# Fitting a nanobody to a plasmid stabilization protein

The surface covered by this nanobody lay near the N-terminus of a bacterial plasmid stabilization protein. It took in a short strand and neighbouring helices, where hydrophobic side chains sat among charged, mostly acidic ones. All structures and binding effects described here were computed, and none was measured.

Target sequence: MRLEFHPEAELELIEAAVYYETQVPGLGERFESEIRRATDLLLDQPGIGLPANPNLRKIILTRFPFTLYYSVTADVLRIEAVAHQHRRPGYWRMRVGG

Starting nanobody (VHH): QVQLVESGGGPVEAGGSLRLSCAASGRTRSIRAMAWFRQAPGKEREFLSVLRPLLTTPSIADSVKGRFTMSRDPAKITVYLQMNGLKPEDTAVYYCAAARKFSSGPLRSEDDYDDWGQGTQVTVSS

Computed backbone of the complex, before any changes:
């Protein structure tokens, strides 16, 4: 199974990591580690997330106020959003075609 | 501190292919991006591609899009540059670079990178 990111999800991840690192040295690295741990878990157990939309699932990070929204198609797990919990639910809907 | 070693360069005929490798060692967990650049004789160093290890989709320079692709080892300490349809103008020294600082920029400038390999020569004959 291959991991992919929607381009907007990549930007969300990068911007969050930069933000956390500017707040506290080392916090950006901790955020990245949490993302890696979550994506490794999803690659091993893609069905573990909660339903969020047809063909979309979510996993909530435990140490940061973020939710990963993802889809699984054939052999690809795609991260559709790296969403801060203060963002409007469903703002990523245009990324997933429906 | 990160050490980078390129390999896989050499002579190749026009239309041929080469696969370059860059092995990173040292504090590799500090790497936020790895990139390929090249420098042809008498020219400035040119950006080719960049990959952030946490992400999977590389950014490729328009000049080589469709011919060059970048990938990484699943073990996450080696990146590759696959070069297809090689032309004499691709003759250059190819460099691997690593960025250790956090940045939201496009990472296309050589000033974005903290560590560099010694380079590997690619020579394309016609």
């Amino acid at each position: 199974m291959r991991l992919e990111f929607h381009p907007e999800a990549e930007l969300e991840l990068i911007e969050a990591a930069v933000y956390y690192e500017t707040q506290v040295p080392g916090l950006g690295e901790r955020f990245e580690s949490e993302i890696r741990r979550a994506t490794d878990l999803l690659l091993d157990q893609p069905g573990i997330g909660l339903p969020a939309n047809p063909n979309l699932r979510k996993i909530i990070l435990t140490r940061f106020p973020f939710t990963l929204y993802y889809s699984v198609t054939a052999d690809v797990l795609r991260i559709e959003a790296v969403a801060h919990q203060h963002r409007r639910p469903g703002y990523w809907r245009m990324r997933v075609g429906g | 501190q990160v050490q980078l070693v390129e390999s896989g360069g050499g002579p190749v005929e026009a239309g041929g292919s080469l696969r370059l490798s860059c092995a990173a060692s040292g504090r590799t967990r500090s790497i936020r991006a790895m990139a390929w650049f090249r420098q042809a004789p008498g020219k400035e160093r040119e950006f080719l591609s960049v990959l952030r290890p946490l992400l999977t989709t590389p950014s490729i320079a328009d000049s080589v899009k469709g011919r060059f692709t970048m990938s990484r080892d699943p073990a996450k300490i080696t990146v590759y540059l696959q070069m297809n349809g090689l032309k004499p103008e691709d003759t250059a020294v190819y460099y691997c670079a690593a960025a250790r600082k956090f940045s939201s920029g496009p990472l296309r400038s050589e000033d974005d990178y903290d560590d560099w390999g010694q380079g590997t020569q690619v020579t394309v004959s016609s």

Residues are numbered sequentially along each chain, without an antibody numbering scheme. In the starting design, the binder's R32 in CDR1 formed a salt bridge with target E32. In CDR2, R52 lay against target I14, L54 against E32 and R36, and L55 against F5, E10 and I14, while T56 met target L3 and hydrogen-bonded to its backbone. From CDR3, F102 rested on target A17, V18, E21, G28, E29 and E32.

Each variant was made from the baseline, meaning the best design up to that point, and compared with it.

## 1. T57→N

Changing T57→N in CDR2 made predicted binding stronger. The threonine had only grazed target E10. Asparagine, whose amide can both donate and accept hydrogen bonds, lay against E10 and bonded to it through side chain and backbone, and also bonded to the backbone of target F5. The binder's T56 gave up its hydrogen bond to target L3, but met E4 and bonded to the F5 backbone and to E10. This richer polar network plausibly accounted for the gain, and the variant became the baseline.

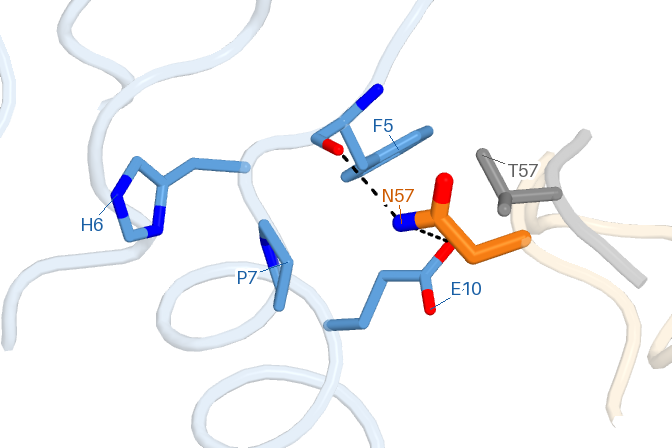
T57→N near target F5 and E10, with the old side chain in gray, the new one in orange and target residues in blue. Here and below, any dashes link polar atoms that lie close in one sampled model; the text goes by what most predictions agree on, which may be fewer bonds.

## 2. P53→S and N57→T

This variant paired P53→S with N57→T, both in CDR2, and predicted binding was stronger again. Restoring threonine undid the new polar network and returned the binder's T56 to its bond with the target L3 backbone. Proline 53 had made no lasting contact, and serine only brushed target R36.

The variant differed from the starting design by P53→S alone, so the advance over the start belonged to serine, perhaps through a loop shape that proline's ring had prevented. Whether threonine or asparagine better suited this new loop remained open. S53 and T57 were carried forward.

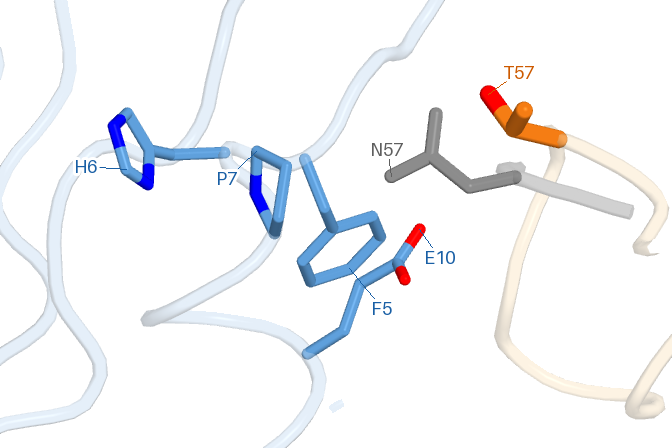
N57→T beside target F5, H6, P7 and E10.

## 3. L54→F and K101→R

With L54→F in CDR2 and K101→R in CDR3, predicted binding became much weaker. In the baseline, L54 sat against target L13, E32 and R36. Phenylalanine kept L13 and E32 but exchanged R36 for I14, and the binder's T56 stopped packing against target L3. Neither residue at binder position 101 made steady contact. The bulky ring may have displaced CDR2, although the two changes could not be separated. Both were dropped.

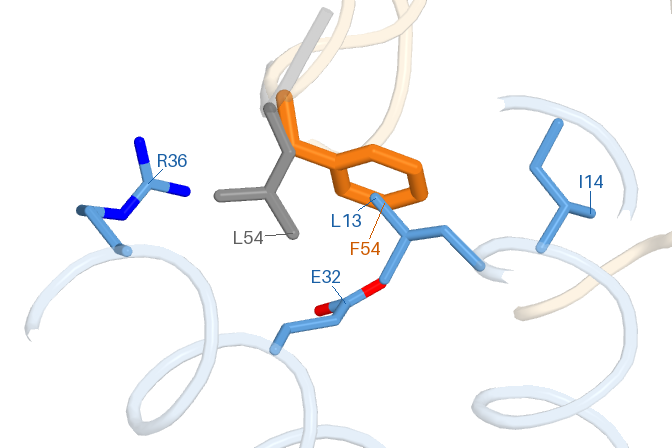
L54→F among target L13, I14, E32 and R36.

## 4. S104→P

Predicted binding was far weaker after S104→P in CDR3. Serine had lightly touched target I14 and V18, whereas proline pressed against V18 and E21. The binder's R32 also gained a salt bridge to target E29 and a hydrogen bond to S33. In CDR2, however, L54 lost target L13 and T56 lost its hold on target L3. A stiffer CDR3 may have shifted the binder, buying contacts on one side at the expense of the other. Serine was kept.

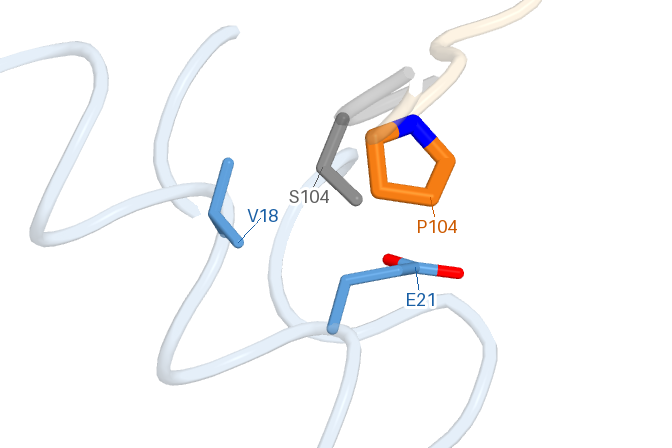
S104→P near target V18 and E21, with the old binder laid onto the new pose.

## 5. S103→W

The CDR3 change S103→W weakened predicted binding sharply. The serine had skimmed target I14 and V18, and with tryptophan the complex could not be modelled reliably. Proximity to hydrophobic residues does not guarantee room for a large ring, and crowding was one possible cause. The baseline stood.

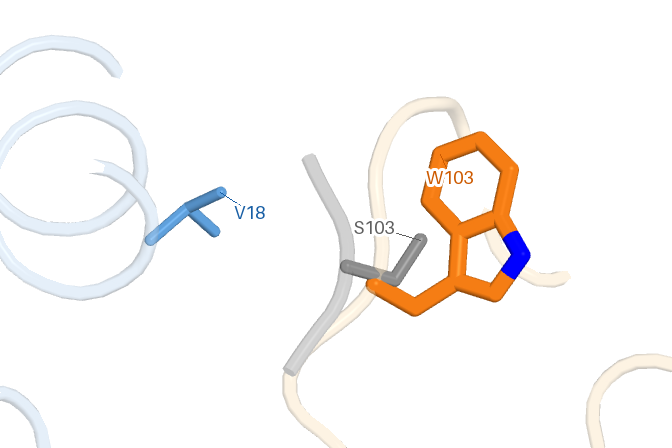
S103→W near target V18, with the variant laid onto the earlier design's pose.

## 6. S53→E

Introducing S53→E in CDR2 gave much weaker predicted binding. Glutamate might have been expected to pair with target R36, but like serine it made only glancing contact. The contacts did not explain the loss, though an unpaired negative charge facing a largely acidic surface could have contributed. S53 stayed.

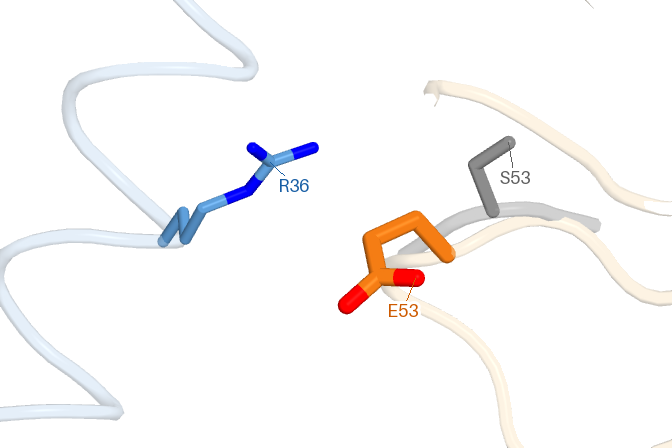
S53→E beside target R36.

## 7. F102→Y

For F102→Y in CDR3, predicted binding was far weaker. The phenylalanine had spanned target A17, E21, G28, E29 and E32, and the tyrosine variant yielded no dependable pose. Tyrosine adds only a hydroxyl, but that group needs both space and a good hydrogen-bonding partner. A snug site around alanine and glycine may have accommodated it poorly. The change was discarded.

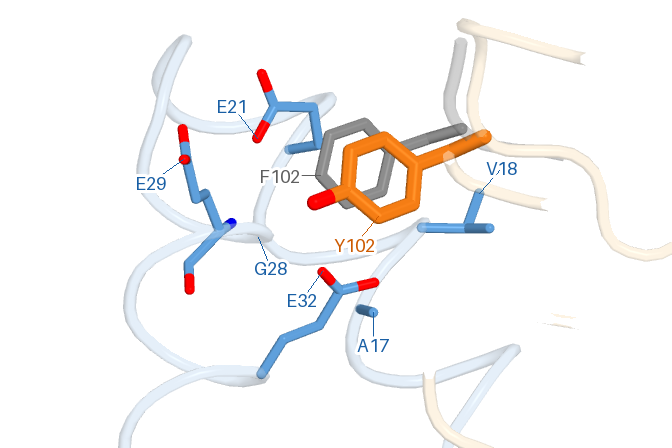
F102→Y with target A17, V18, E21, G28, E29 and E32.

## 8. S104→G

Removing a CDR3 side chain through S104→G left predicted binding much weaker. Glycine grazed target I14 and V18 just as serine had, so the contacts offered no explanation. Since the flexible glycine and the rigid proline both fared badly, serine may have helped maintain the loop's shape. It remained in the baseline.

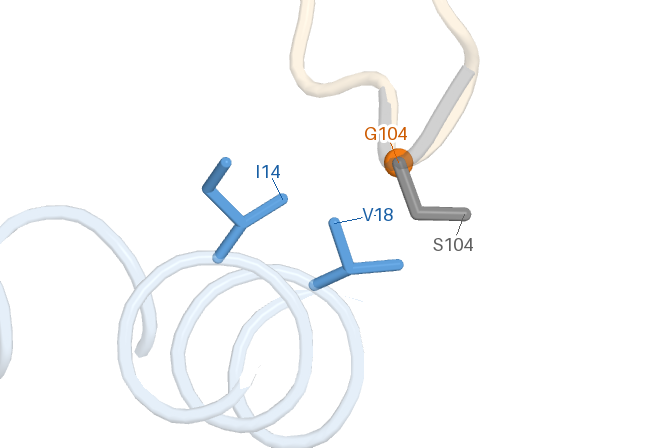
S104→G near target I14 and V18.

## 9. R52→N

R52→N, in CDR2, produced a large drop in predicted binding strength. Arginine had lain against target I14, and the asparagine variant could not be placed with confidence. Arginine offers a long, partly hydrocarbon side chain as well as a positive charge, and either could have mattered on this mixed hydrophobic and acidic surface. R52 was retained.

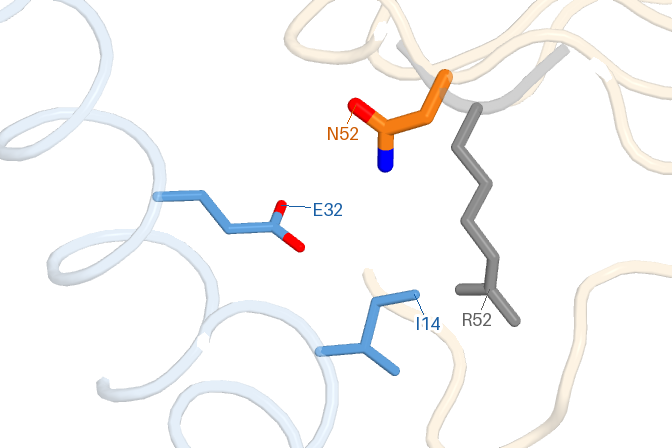
R52→N near target I14 and E32.

## 10. R32→K

When CDR1 received R32→K, predicted binding was much weaker. Arginine had formed a salt bridge with target E32, and lysine bridged to both target E29 and E32. The contacts alone would therefore have suggested a gain. Arginine's flat guanidinium group may have provided a geometry that lysine's amine could not reproduce, even with the same charge. The baseline kept arginine.

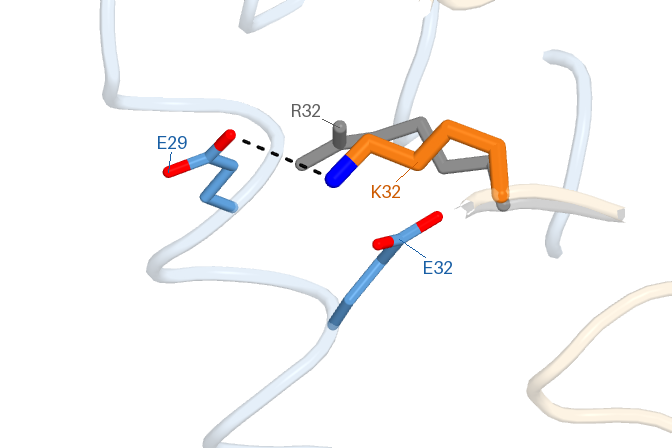
R32→K facing target E29 and E32.

## 11. L55→I

The variant with L55→I in CDR2 had weaker predicted binding. Both isomers rested on target F5 and E10, and the binder's R32 picked up a salt bridge to target E29, so no lost contact accounted for the result. Isoleucine branches closer to the backbone and may have fitted this spot less comfortably. Leucine stayed.

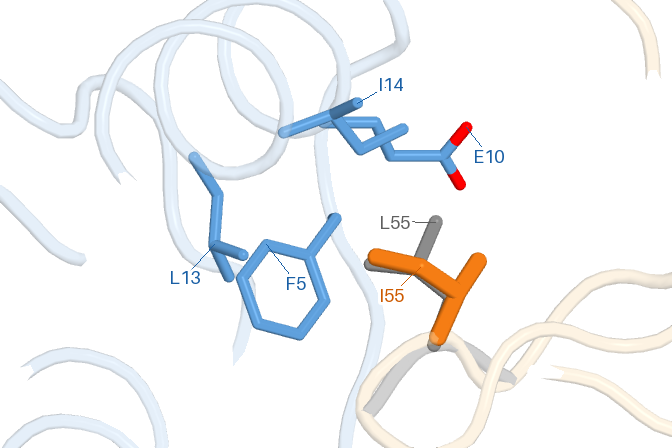
L55→I among target F5, E10, L13 and I14.

## 12. R29→S

With R29→S in CDR1, predicted binding was essentially unchanged. The arginine had brushed target E29 and S33, and serine still brushed E29. This peripheral charge apparently contributed little, unlike the binder's R32 nearby. With no clear gain, the change was not adopted.

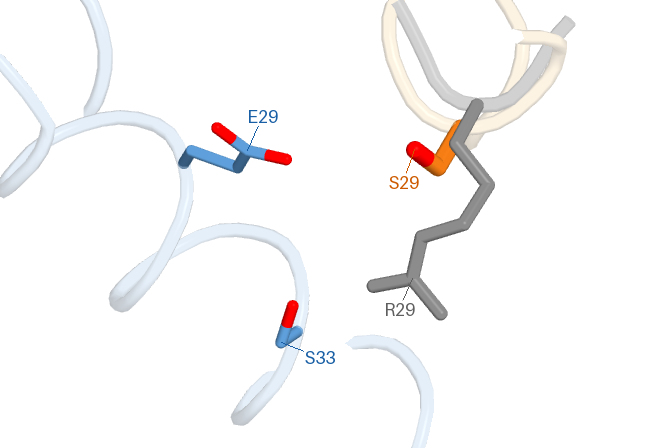
R29→S near target E29 and S33.

## 13. T56→F

Predicted binding weakened greatly with T56→F in CDR2. Threonine had both touched target L3 and hydrogen-bonded to its backbone. Phenylalanine preserved the touch but lost the bond. An exposed strand backbone offers polar groups that a hydroxyl can satisfy and a phenyl ring cannot, which probably contributed to the loss. T56 was kept.

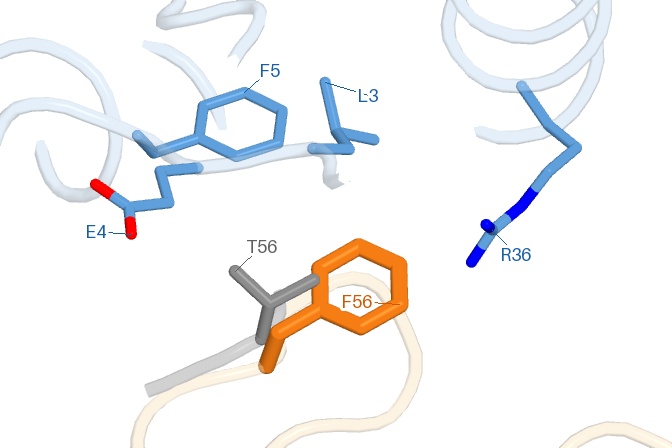
T56→F beside target L3, E4, F5 and R36.

## 14. L54→T and F102→Y

Combining L54→T in CDR2 with F102→Y in CDR3 made predicted binding far weaker. No trustworthy pose emerged to compare with leucine's seat on target L13, E32 and R36, or with phenylalanine's across the helices. Tyrosine alone had already caused a large loss, so this variant said little about threonine. Neither change went forward.

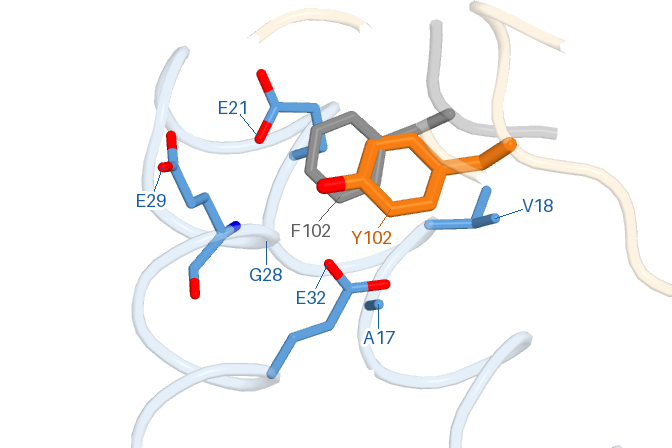
F102→Y in the double variant, with target A17, V18, E21, G28, E29 and E32.

## 15. S53→G and L54→F

The adjacent CDR2 changes S53→G and L54→F together gave much weaker predicted binding. Glycine lost serine's faint contact with target R36. Phenylalanine kept target L13 and R36, left E32, and reached L3, F5 and I35, while the binder's T56 no longer packed against target L3.

That same T56 contact had vanished in the earlier F54 variant, suggesting that the ring disturbed its neighbour despite finding partners of its own. Phenylalanine was never tested alone, however, and glycine could have shared the blame. The baseline was unchanged.

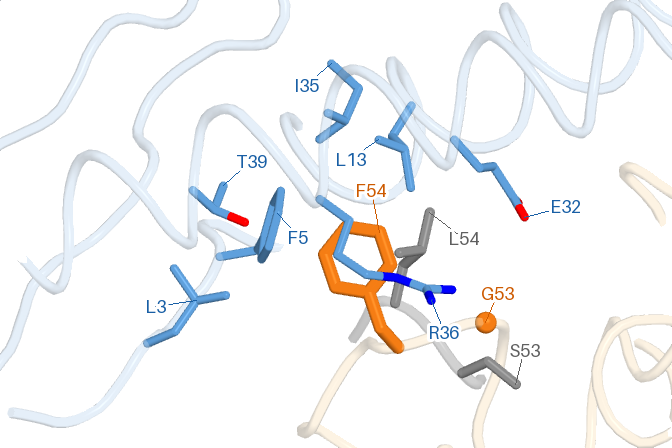
S53→G and L54→F near target L3, F5, L13, E32, I35 and R36.

## 16. L54→I

After L54→I in CDR2, predicted binding was stronger. Isoleucine preserved leucine's contacts with target L13, E32 and R36 and added I35. It seemed to fill the hydrophobic site more fully without extra bulk. Phenylalanine had also reached target I35 in one variant, so the advantage probably lay in doing so while leaving the other contacts intact. This variant became the baseline.

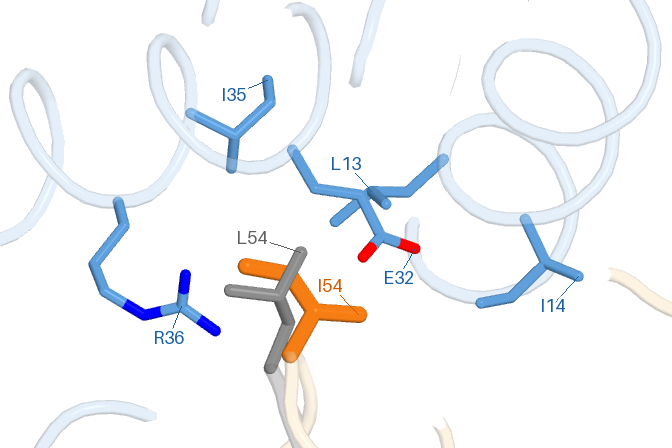
L54→I among target L13, I14, E32, I35 and R36.

## 17. L55→D

The change L55→D in CDR2 led to far weaker predicted binding. Leucine had covered target F5, E10 and I14. With aspartate, the binder adopted a different pose that left the new carboxylate near the like charge of target E29. A short acidic side chain was probably a poor match for a hydrophobic patch bordered by glutamate. L55 remained.

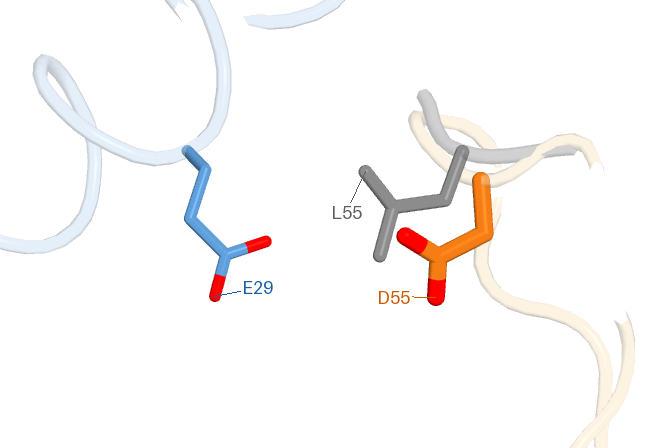
L55→D near target E29, with the old binder laid onto the new pose.

## 18. F102→Y

On the baseline carrying I54, the CDR3 change F102→Y again made predicted binding much weaker. This time a pose was available. Tyrosine kept target A17, E21 and G28 and hydrogen-bonded to the backbone of E29, but lost phenylalanine's packing against V18, E29 and E32. The new bond apparently did not repay the poorer fit of the ring, and phenylalanine was retained.

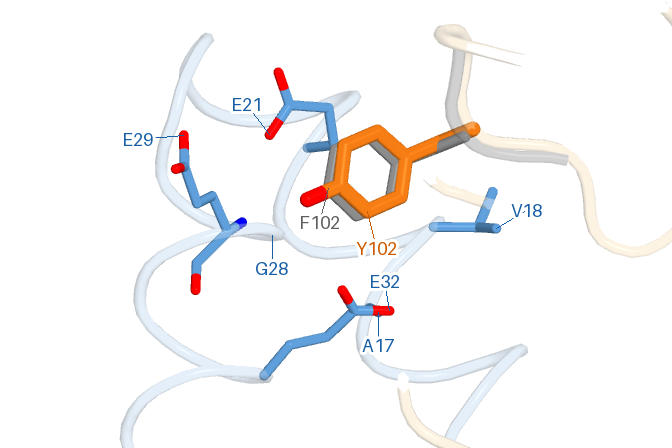
F102→Y on the I54 baseline, with target A17, V18, E21, G28, E29 and E32.

## The resulting design

The best design was variant 16, which differed from the start by P53→S and L54→I. Its predicted binding was much stronger than the starting nanobody's, and its interface was modelled with confidence. One possible liability was the binder's framework K76, which lay near the like charge of target R36.

Final nanobody: QVQLVESGGGPVEAGGSLRLSCAASGRTRSIRAMAWFRQAPGKEREFLSVLRSILTTPSIADSVKGRFTMSRDPAKITVYLQMNGLKPEDTAVYYCAAARKFSSGPLRSEDDYDDWGQGTQVTVSS

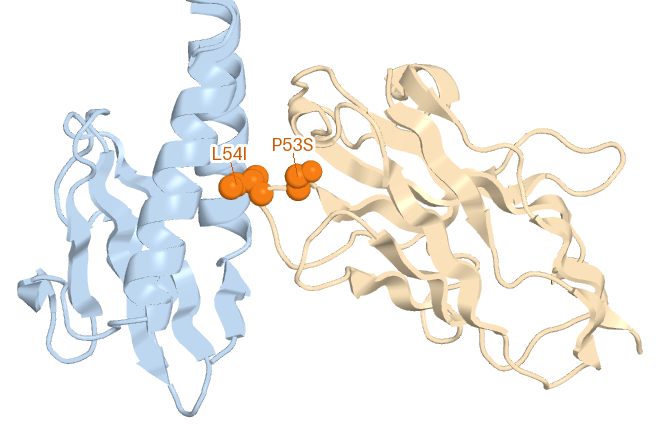
The whole final complex, with the target in pale blue, the binder in pale orange and side chains that differ from the start as orange spheres.

## What this target wants from a binder

The predictions favored closely fitted hydrophobic side chains at the heart of the interface: isoleucine at binder position 54 against target L13 and I35, leucine at 55 against target F5 and I14, and phenylalanine at 102 across the helices from target A17 to E32. Around these, they favored the binder's R32 paired with target E32, R52 lying on target I14, and T56 bonded to the target L3 backbone.

Serine was preferred at binder positions 53, 103 and 104, possibly for fit and loop shape, since it made little contact. Asparagine at 57 helped in the starting loop but was not tested alongside S53, and position 29 tolerated losing its charge.

The predictions argued against larger aromatic residues at binder positions 56, 102 and 103, and probably 54. They also disfavored acidic residues at 53 and 55, proline or glycine at 104, and a short amide at 52. Even conservative swaps at 32, 55 and 102 weakened predicted binding, and extra contacts were no assurance of a gain, particularly when existing ones were lost to make them.